# A nanobody interface with an Actinomadura acyl carrier protein

The target is an acyl carrier protein from Actinomadura, possibly one domain of it.

Target sequence: MNTIEEFRALLREELGLSVTEEDLAAPLDQVPGWDSVHVLSLLTLLERRTGRSLPLSWFLEASTLTEIFGLARTDTRTDTRTDNRTDNRADTRTGARTTAP

Starting nanobody binder, numbered sequentially: QVQLVESGGGLVQAGGSLRLSCTASGYTGPFLLMAWYRQAPGKERELVAAITSRGSPDYADSVKGRFTISRDNTKNTVSLQMDSLKPEDTAVYYCNAVPLDEATGEVTQFWGQGTQVTVSS

This is the structural model for those sequences.
């Protein structure tokens, strides 16, 4: 899972949560339908998607869904199509960060 | 603009140690997550260690007990102390940082250019 839209789809399809872009940045207690028990379900789903054992404590510390997405990040696409690290500058290539699998 | 610059790579004998460092410039806020990845020839890039802004680390099983990740939020620096190095640790090591602000539909991460670590037997 590499995009915020894939994450939103995961929330909708697996947890029944239809969240807006505004909801992603909101405090979790203000996200419609969010319940703290969703943390465990989401952790399980993210571990399956990333192939990585993720610390529960990282998810319990998170304040927003955007933070949860950031904590679960893996790069299953290599950036070998562009190996130029200077694309972090003002002329950055959109969506083509030098990501690592 | 954000730039991640790695240092500390090199050639070392098996059983030796190296300390990698990575400093981010062009970004004044703390990163949510800073990490080290590595890629050996003919292999996929893999996560080695990651650490949250609160200092909570996570390690790949292959490096637990030998590697220690740490970060300095005031300098936006992440370090990897690598002890008891083995030939299989030979790889290009990449610094990675995830900012707190992910407001778009695109995934935003920053990567360094990589630093070579070579462990001879």
């Amino acid at each position: 899972m590499n995009t915020i839209e894939e994450f939103r789809a995961l929330l909708r399809e697996e947890l029944g949560l239809s969240v807006t872009e505004e909801d992603l940045a909101a405090p979790l207690d203000q996200v419609p339908g969010w319940d703290s028990v969703h943390v465990l379900s989401l952790l399980t789903l993210l571990e399956r998607r990333t192939g990585r054992s993720l610390p529960l404590s990282w998810f319990l510390e998170a304040s927003t869904l955007t933070e949860i997405f950031g904590l679960a990040r893996t790069d299953t696409r290599t950036d070998t199509r562009t190996d130029n690290r200077t694309d972090n500058r003002a002329d950055t290539r959109t969506g083509a960060r030098t990501t690592a699998p | 603009q954000v730039q991640l610059v790695e240092s500390g790579g090199g050639l070392v004998q098996a059983g030796g140690s190296l300390r990698l460092s990575c400093t981010a410039s062009g970004y004044t806020g703390p990163f949510l997550l800073m990490a080290w990845y590595r890629q050996a020839p003919g292999k996929e890039r893999e996560l080695v260690a990651a650490i949250t802004s609160r200092g909570s680390p996570d390690y790949a099983d292959s490096v637990k007990g030998r590697f220690t990740i740490s970060r300095d939020n005031t300098k936006n620096t992440v370090s990897l102390q690598m002890d008891s190095l083995k030939p299989e640790d030979t790889a290009v090591y990449y610094c990675n940082a995830v900012p707190l602000d992910e407001a778009t539909g695109e995934v935003t991460q920053f990567w360094g250019q990589g630093t070579q670590v070579t462990v001879s037997s």

All structures and binding effects described here are computed, and none is measured.

## CDR2 and the periphery of CDR3

The first variant carries Ser56Asp in the binder's CDR2, where the serine hydrogen-bonds to target Glu61 and makes a backbone hydrogen bond with target Trp58. The mutation is predicted to impair binding severely, and the complex cannot be modelled reliably. A carboxylate beside Glu61 probably replaces a hydrogen bond with charge repulsion. The starting design remains the baseline, which changes only when a variant improves on it.

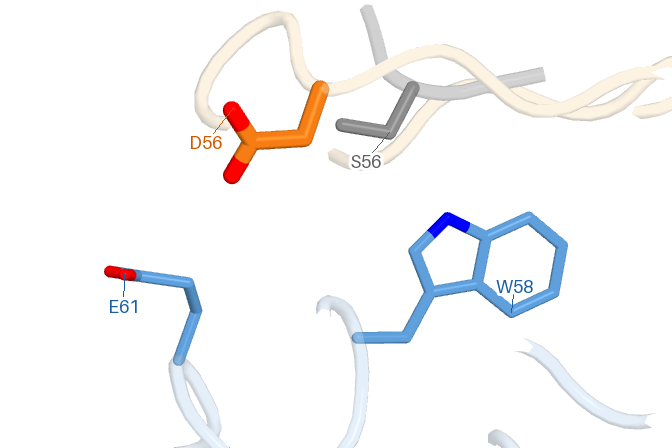
Ser56Asp beside target Trp58 and Glu61, with the old side chain gray, the new one orange and target residues blue. Throughout, dashed lines are the polar contacts of just the one model drawn; the text counts only contacts that most of the models share.

Glu106Tyr alters a CDR3 residue that only grazes target Ile4 and Arg97. Predicted binding is essentially unchanged. The tyrosine brushes target Asn2, and in an adjusted pose binder Arg54 gains a salt bridge to target Glu61. Position 106 seems too peripheral to matter much.

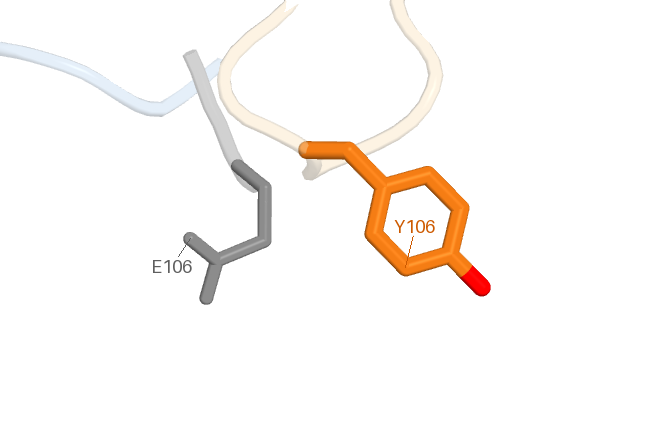
Glu106Tyr, with the old binder laid onto the new pose and no target residue near enough to draw.

Thr52Asn changes a CDR2 residue that rests against target Trp58. This variant is predicted to improve binding and becomes the baseline. The asparagine keeps the tryptophan contact, while the binder repositions and its Ser56 loses the backbone hydrogen bond. An unbranched amide may fit this polar edge better than threonine, but the contacts do not explain the gain.

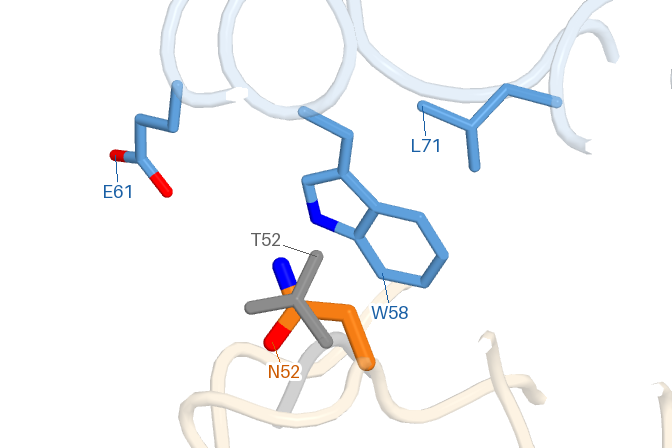
Thr52Asn with target Trp58, Glu61 and Leu71.

Binder Pro57, in slight contact with target Trp58, is replaced in Pro57Asn. A large impairment of binding is predicted, with no dependable bound arrangement. Proline restricts the backbone, so it may serve mainly to hold its CDR2 neighbours against the tryptophan.

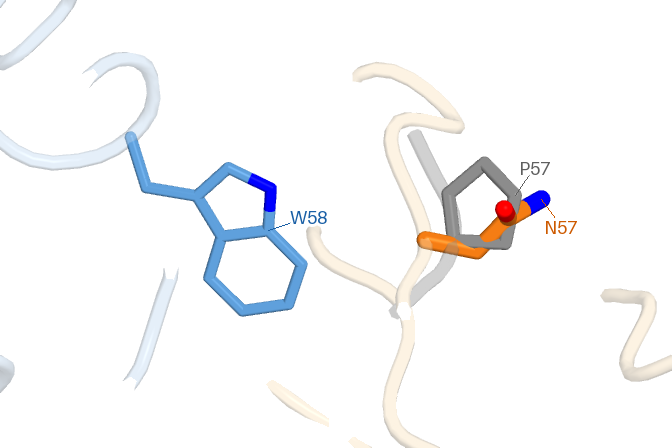
Pro57Asn near target Trp58, laid onto the baseline pose.

## Contacts across the CDR loops

The next variant combines Leu32Val, Arg54Asn, Asp101Glu and Phe110Leu. In CDR1, Leu32 lies against target Glu67, Gly70 and Leu71. Binder Arg54 contacts target Glu61, hydrogen-bonds to its backbone and forms a salt bridge with Glu67. In CDR3, Asp101 grazes target Thr66 and Phe110 meets target Asn88. Together the mutations are predicted to impair binding strongly, and no credible pose emerges. Shortening the well-engaged residues 32 and 54 is a plausible cause, although neither change is isolated.

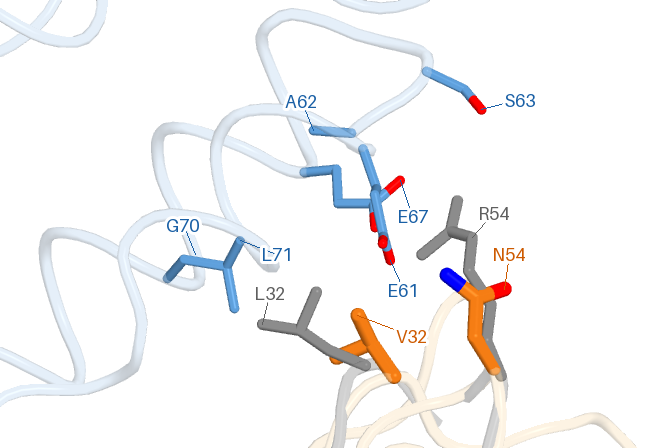
Arg54Asn and Leu32Val on the baseline pose, with target residues including Glu61, Glu67, Gly70 and Leu71.

The reversion Asn52Thr is joined by Asp58Asn, Thr104Tyr and Glu106Leu. Binder Asn52 and Asp58 both touch target Trp58, and the aspartate also meets target Pro55 and pairs with target Arg52. Binder Thr104 skims target Ile4, while Glu106 has no lasting partner. Modelled binding is greatly impaired, and the binder cannot be placed with confidence. Undoing the earlier gain and neutralising Asp58 may both contribute.

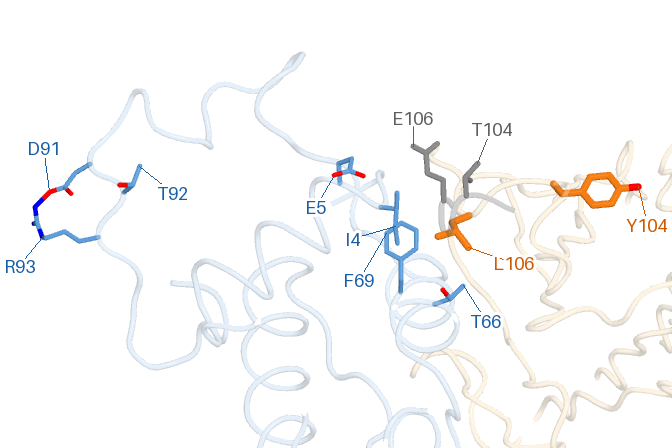
Glu106Leu and Thr104Tyr with target residues including Ile4, Thr66 and Phe69.

Leu33Ile reshapes a CDR1 side chain whose target partner is Trp58. The computation indicates improved binding, making this the new baseline. Isoleucine retains Trp58 and also reaches target Leu71 and Thr74, and a change of pose lets binder Asp61 form a salt bridge with target Arg52. Leucine and isoleucine are the same size, so branching nearer the backbone probably gives a better fit to this largely hydrophobic patch.

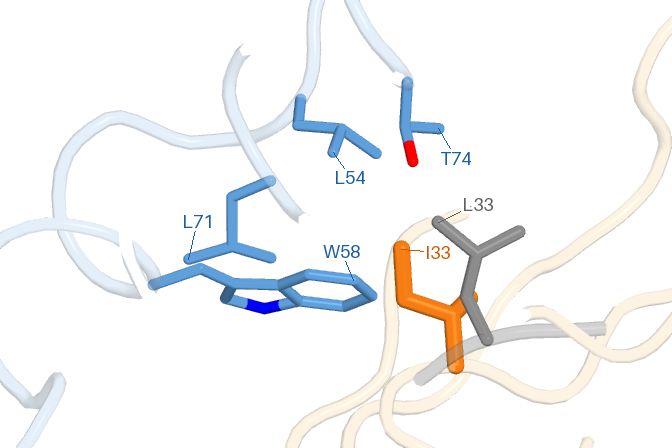
Leu33Ile among target Leu54, Trp58, Leu71 and Thr74.

Leu32Val returns alongside Glu102Asp, Thr108Pro and Phe110Asn. Binder Leu32 covers target Glu67, Gly70 and Leu71. In CDR3, Glu102 lies against target Ile4 and Phe69, Thr108 meets target Arg73, and Phe110 is now unengaged. The set is predicted to impair binding markedly. Val32 no longer reaches Glu67, and neither Pro108 nor Asn110 holds a contact, although Asp102 gains a salt bridge to Arg73. As the binder moves, its Tyr59, Asp61 and Lys64 leave target Arg52. The new ion pair apparently cannot offset the other changes, whose separate costs are unknown.

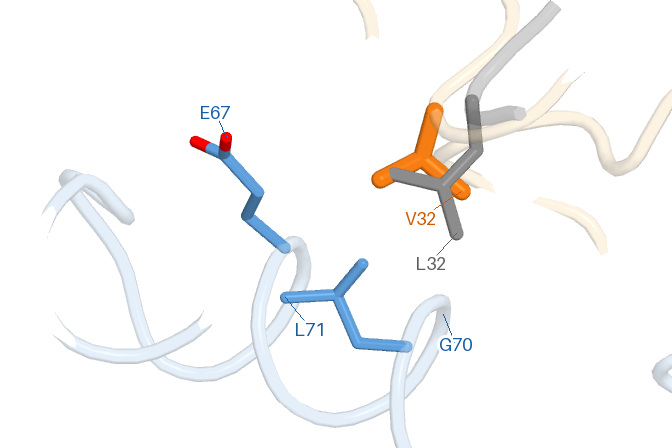
Leu32Val against target Glu67, Gly70 and Leu71.

Glu102Leu alone replaces the binder glutamate beside target Ile4 and Phe69. It is predicted to impair binding. The leucine settles against target Thr66 instead, and binder Asp61 and Lys64 draw away from target Arg52. Losing the original packing may be the cost, since a more hydrophobic side chain does not necessarily stay with hydrophobic neighbours.

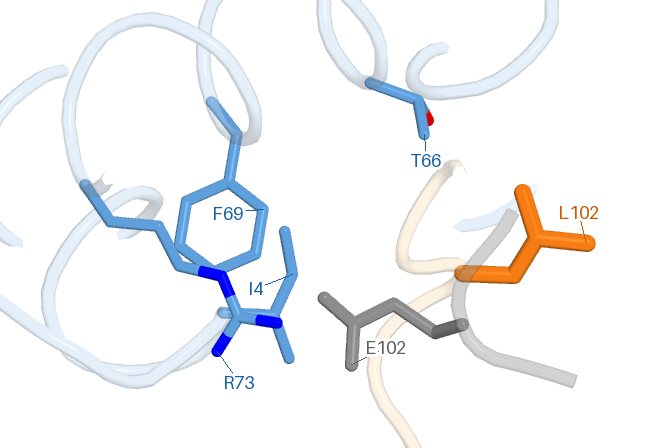
Glu102Leu with target Ile4, Thr66, Phe69 and Arg73.

## Around target Trp58, Glu61 and Glu67

Ala50Asp introduces a charge at a CDR2 position in light contact with target Trp58. Binding is predicted to be severely impaired, with no trustworthy model of the complex. The space beside the indole ring probably accommodates a methyl group but not a larger group that needs solvation.

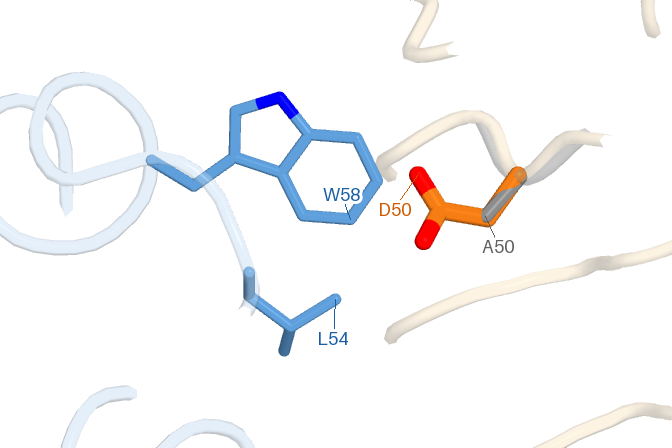
Ala50Asp near target Leu54 and Trp58, laid onto the baseline pose.

Arg54Ser, Asp101Ser, Gln109Leu and Phe110Leu are made together. Binder Arg54 now hydrogen-bonds to target Ser63 as well as engaging Glu61 and Glu67. Binder Gln109 rests against and hydrogen-bonds to target Arg77, while Asp101 and Phe110 lack stable partners. The prediction is a major impairment of binding, without a reliable pose. Serine is probably too short to span the arginine's partners, but the other mutations may share the blame.

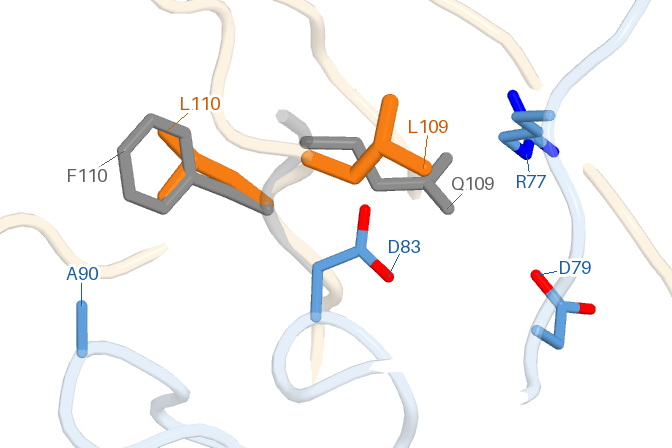
Gln109Leu and Phe110Leu on the baseline pose, with target Arg77, Asp79, Asp83 and Ala90.

Another variant brings together Ser53Asn, Arg54Pro, Val107Asp and Phe110Met. Binder Ser53 grazes target Glu67, Arg54 bridges target Glu61, Ser63 and Glu67, and the CDR3 residues make no persistent contact. This combination is predicted to impair binding. Pro54 only brushes Glu61, and the other new side chains are unengaged. Binder Thr104 gains target Thr66, while Tyr59, Asp61 and Lys64 move away from target Arg52. The lost polar network at position 54 is a likely contributor.

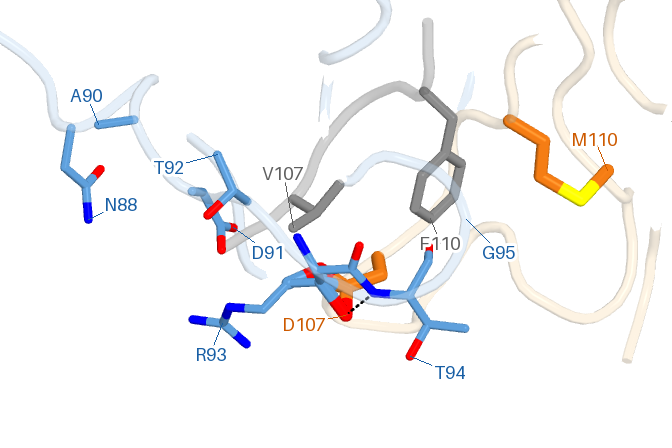
Val107Asp and Phe110Met with target Asn88 and Ala90 through Gly95.

Arg54Asn reappears with Ser56Asn, Tyr59Trp and Glu106Tyr. Besides the Arg54 network, these mutations affect binder Ser56, now loosely touching target Trp58 and Glu61, and Tyr59, which makes a backbone hydrogen bond with target Arg52. Glu106 remains unengaged. Computed binding is heavily impaired, and no convincing complex forms. Because Glu106Tyr was neutral in the starting design, the CDR2 mutations are the likelier cause.

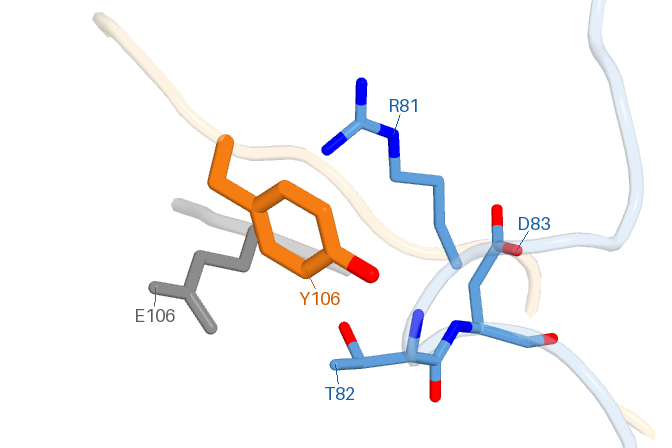
Glu106Tyr on the baseline pose, near target Arg81, Thr82 and Asp83.

Ala50Tyr places an aromatic ring where the binder's alanine lightly meets target Trp58. The mutation is predicted to impair binding sharply, leaving the pose unresolved. Since an acidic and an aromatic replacement both fare poorly, lack of room is the simplest explanation.

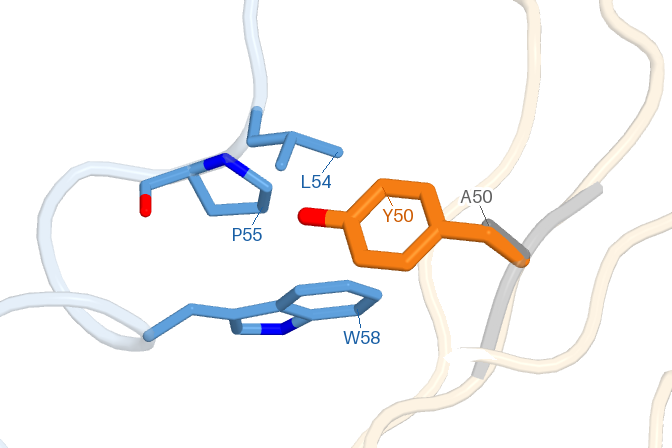
Ala50Tyr on the baseline pose, with target Leu54, Pro55 and Trp58.

Leu32Tyr enlarges the CDR1 residue lying along target Glu67, Gly70 and Leu71. Here the model predicts greatly impaired binding and offers no secure placement. Glycine leaves a shallow hollow on the target helix, which leucine may fill better than a long, rigid ring. The variants containing the shorter valine are consistent with a narrow size preference.

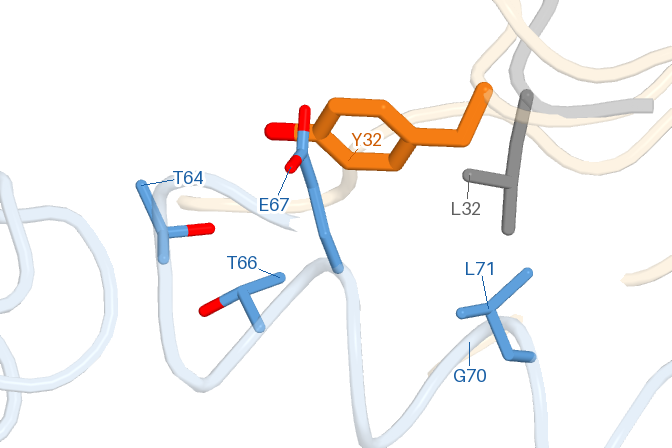
Leu32Tyr with target Thr64, Thr66, Glu67, Gly70 and Leu71.

## CDR2 and its charged partners

Asp58Ser removes a binder carboxylate that forms a salt bridge with target Arg52 and lies against target Pro55 and Trp58. It is predicted to impair binding substantially. Serine keeps Pro55 and Trp58 but loses the arginine, and the altered pose also breaks binder Tyr59's backbone hydrogen bond. The aspartate may help seat this edge of the baseline through its charge or shape, which would also fit the earlier variant containing Asp58Asn.

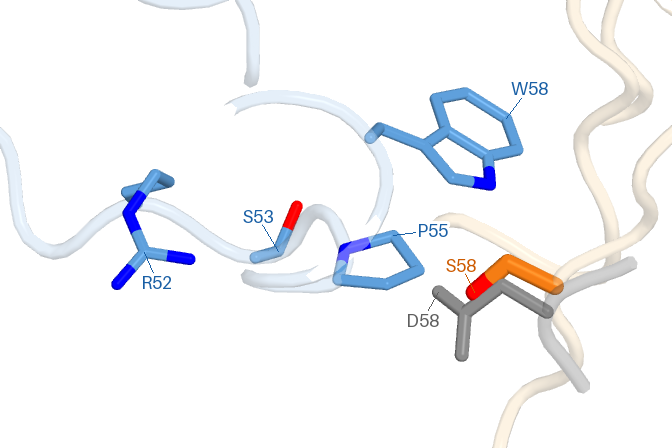
Asp58Ser with target Arg52, Ser53, Pro55 and Trp58.

Tyr59Trp, now on its own, changes the binder residue that makes a backbone hydrogen bond with target Arg52. No appreciable change in binding is predicted. The tryptophan has no regular partner, binder Asp61 and Lys64 leave Arg52, and binder Gln109 picks up target Thr82. These particular links to Arg52 therefore appear dispensable.

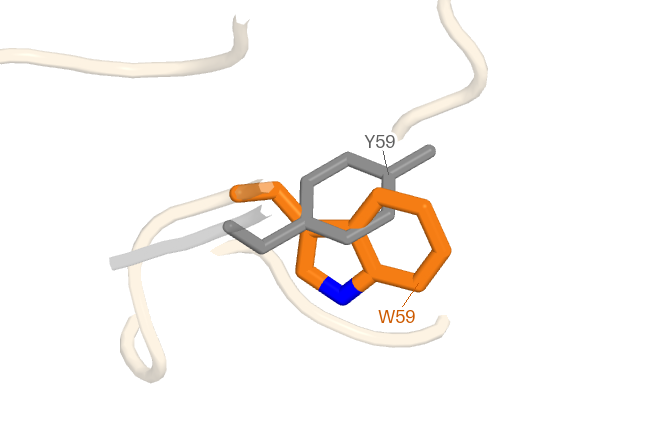
Tyr59Trp, with no target residue close enough to show.

Ser56Asp is repeated in the present baseline, where the binder's serine only skims target Trp58 and Glu61. Once more it is predicted to impair binding severely, and the pose is indeterminate. With little direct contact to lose, repulsion from Glu61 becomes the more persuasive explanation.

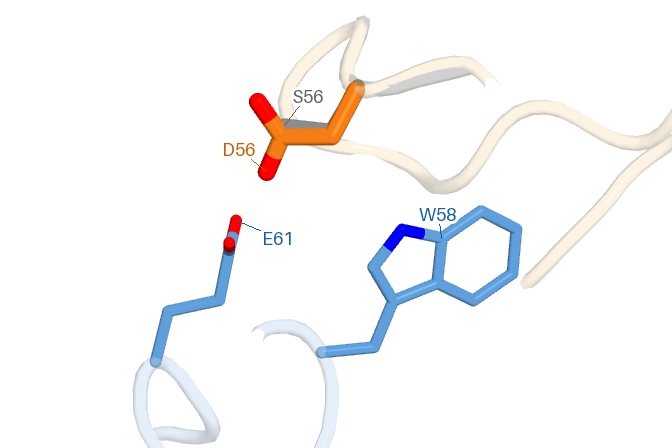
Ser56Asp beside target Trp58 and Glu61, laid onto the baseline pose.

Ser53Lys and Arg54Tyr are combined with Pro99Arg and Gln109Asn. Binder Ser53 grazes target Glu67, and Arg54 engages target Glu61, Ser63 and Glu67. In CDR3, Pro99 has no consistent partner and Gln109 hydrogen-bonds to target Arg77. The variant is predicted to improve binding and is carried forward.

Lys53 now supplies the salt bridge to Glu67, while Tyr54 lies against both glutamates and hydrogen-bonds to Ser63 and Glu67. Arg99 and Asn109 hold no contacts. In the new pose, binder Ser56 regains its backbone hydrogen bond with target Trp58 and binder Val107 reaches target Gly70. Binder Asp58, Tyr59 and Asp61 lose their polar links to target Arg52, so even the Asp58 salt bridge is not always required. Dividing charge pairing and surface coverage between residues 53 and 54 may explain the gain, but no mutation is isolated.

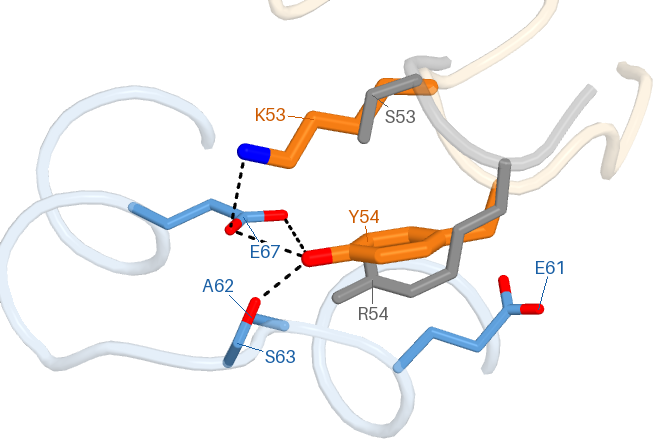
Arg54Tyr and Ser53Lys with target Glu61, Ala62, Ser63 and Glu67.

## The resulting interface

The best design carries Leu33Ile, Thr52Asn, Ser53Lys, Arg54Tyr, Pro99Arg and Gln109Asn. It is predicted to bind far better than the starting nanobody, with moderate confidence in the modelled interface.

Its sequence is: QVQLVESGGGLVQAGGSLRLSCTASGYTGPFLIMAWYRQAPGKERELVAAINKYGSPDYADSVKGRFTISRDNTKNTVSLQMDSLKPEDTAVYYCNAVRLDEATGEVTNFWGQGTQVTVSS

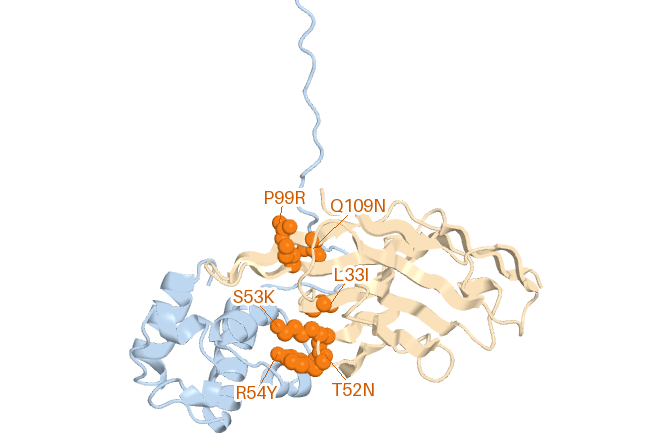
The final complex, with the target pale blue, the binder pale orange and side chains that differ from the start as orange spheres.

The predictions favor a close fit around target Trp58: a branched hydrophobic isoleucine at binder position 33, a small alanine at 50, asparagine at 52 and aspartate at 58, with Pro57 probably supporting the loop. On the target helix bearing Glu67, Gly70 and Leu71, they favor leucine at binder position 32, accompanied in the best design by Leu100 and Val107.

The acidic patch of target Glu61 and Glu67, with Ser63 between them, appears to want hydrogen-bond donors and a nearby positive charge. Binder Ser56 and Asn52 serve Glu61. Position 54 does best with a long side chain that both covers the surface and hydrogen-bonds, either arginine or tyrosine accompanied by Lys53.

The predictions argue against aspartate at binder position 56, charge or bulk at 50, tyrosine at 32, serine at 58 and leucine at 102. Shorter residues at 32 and 54 are also suspect, although they appear only in combinations. Binder positions 59 and 106 tolerate the aromatic replacements tried, with no predicted benefit.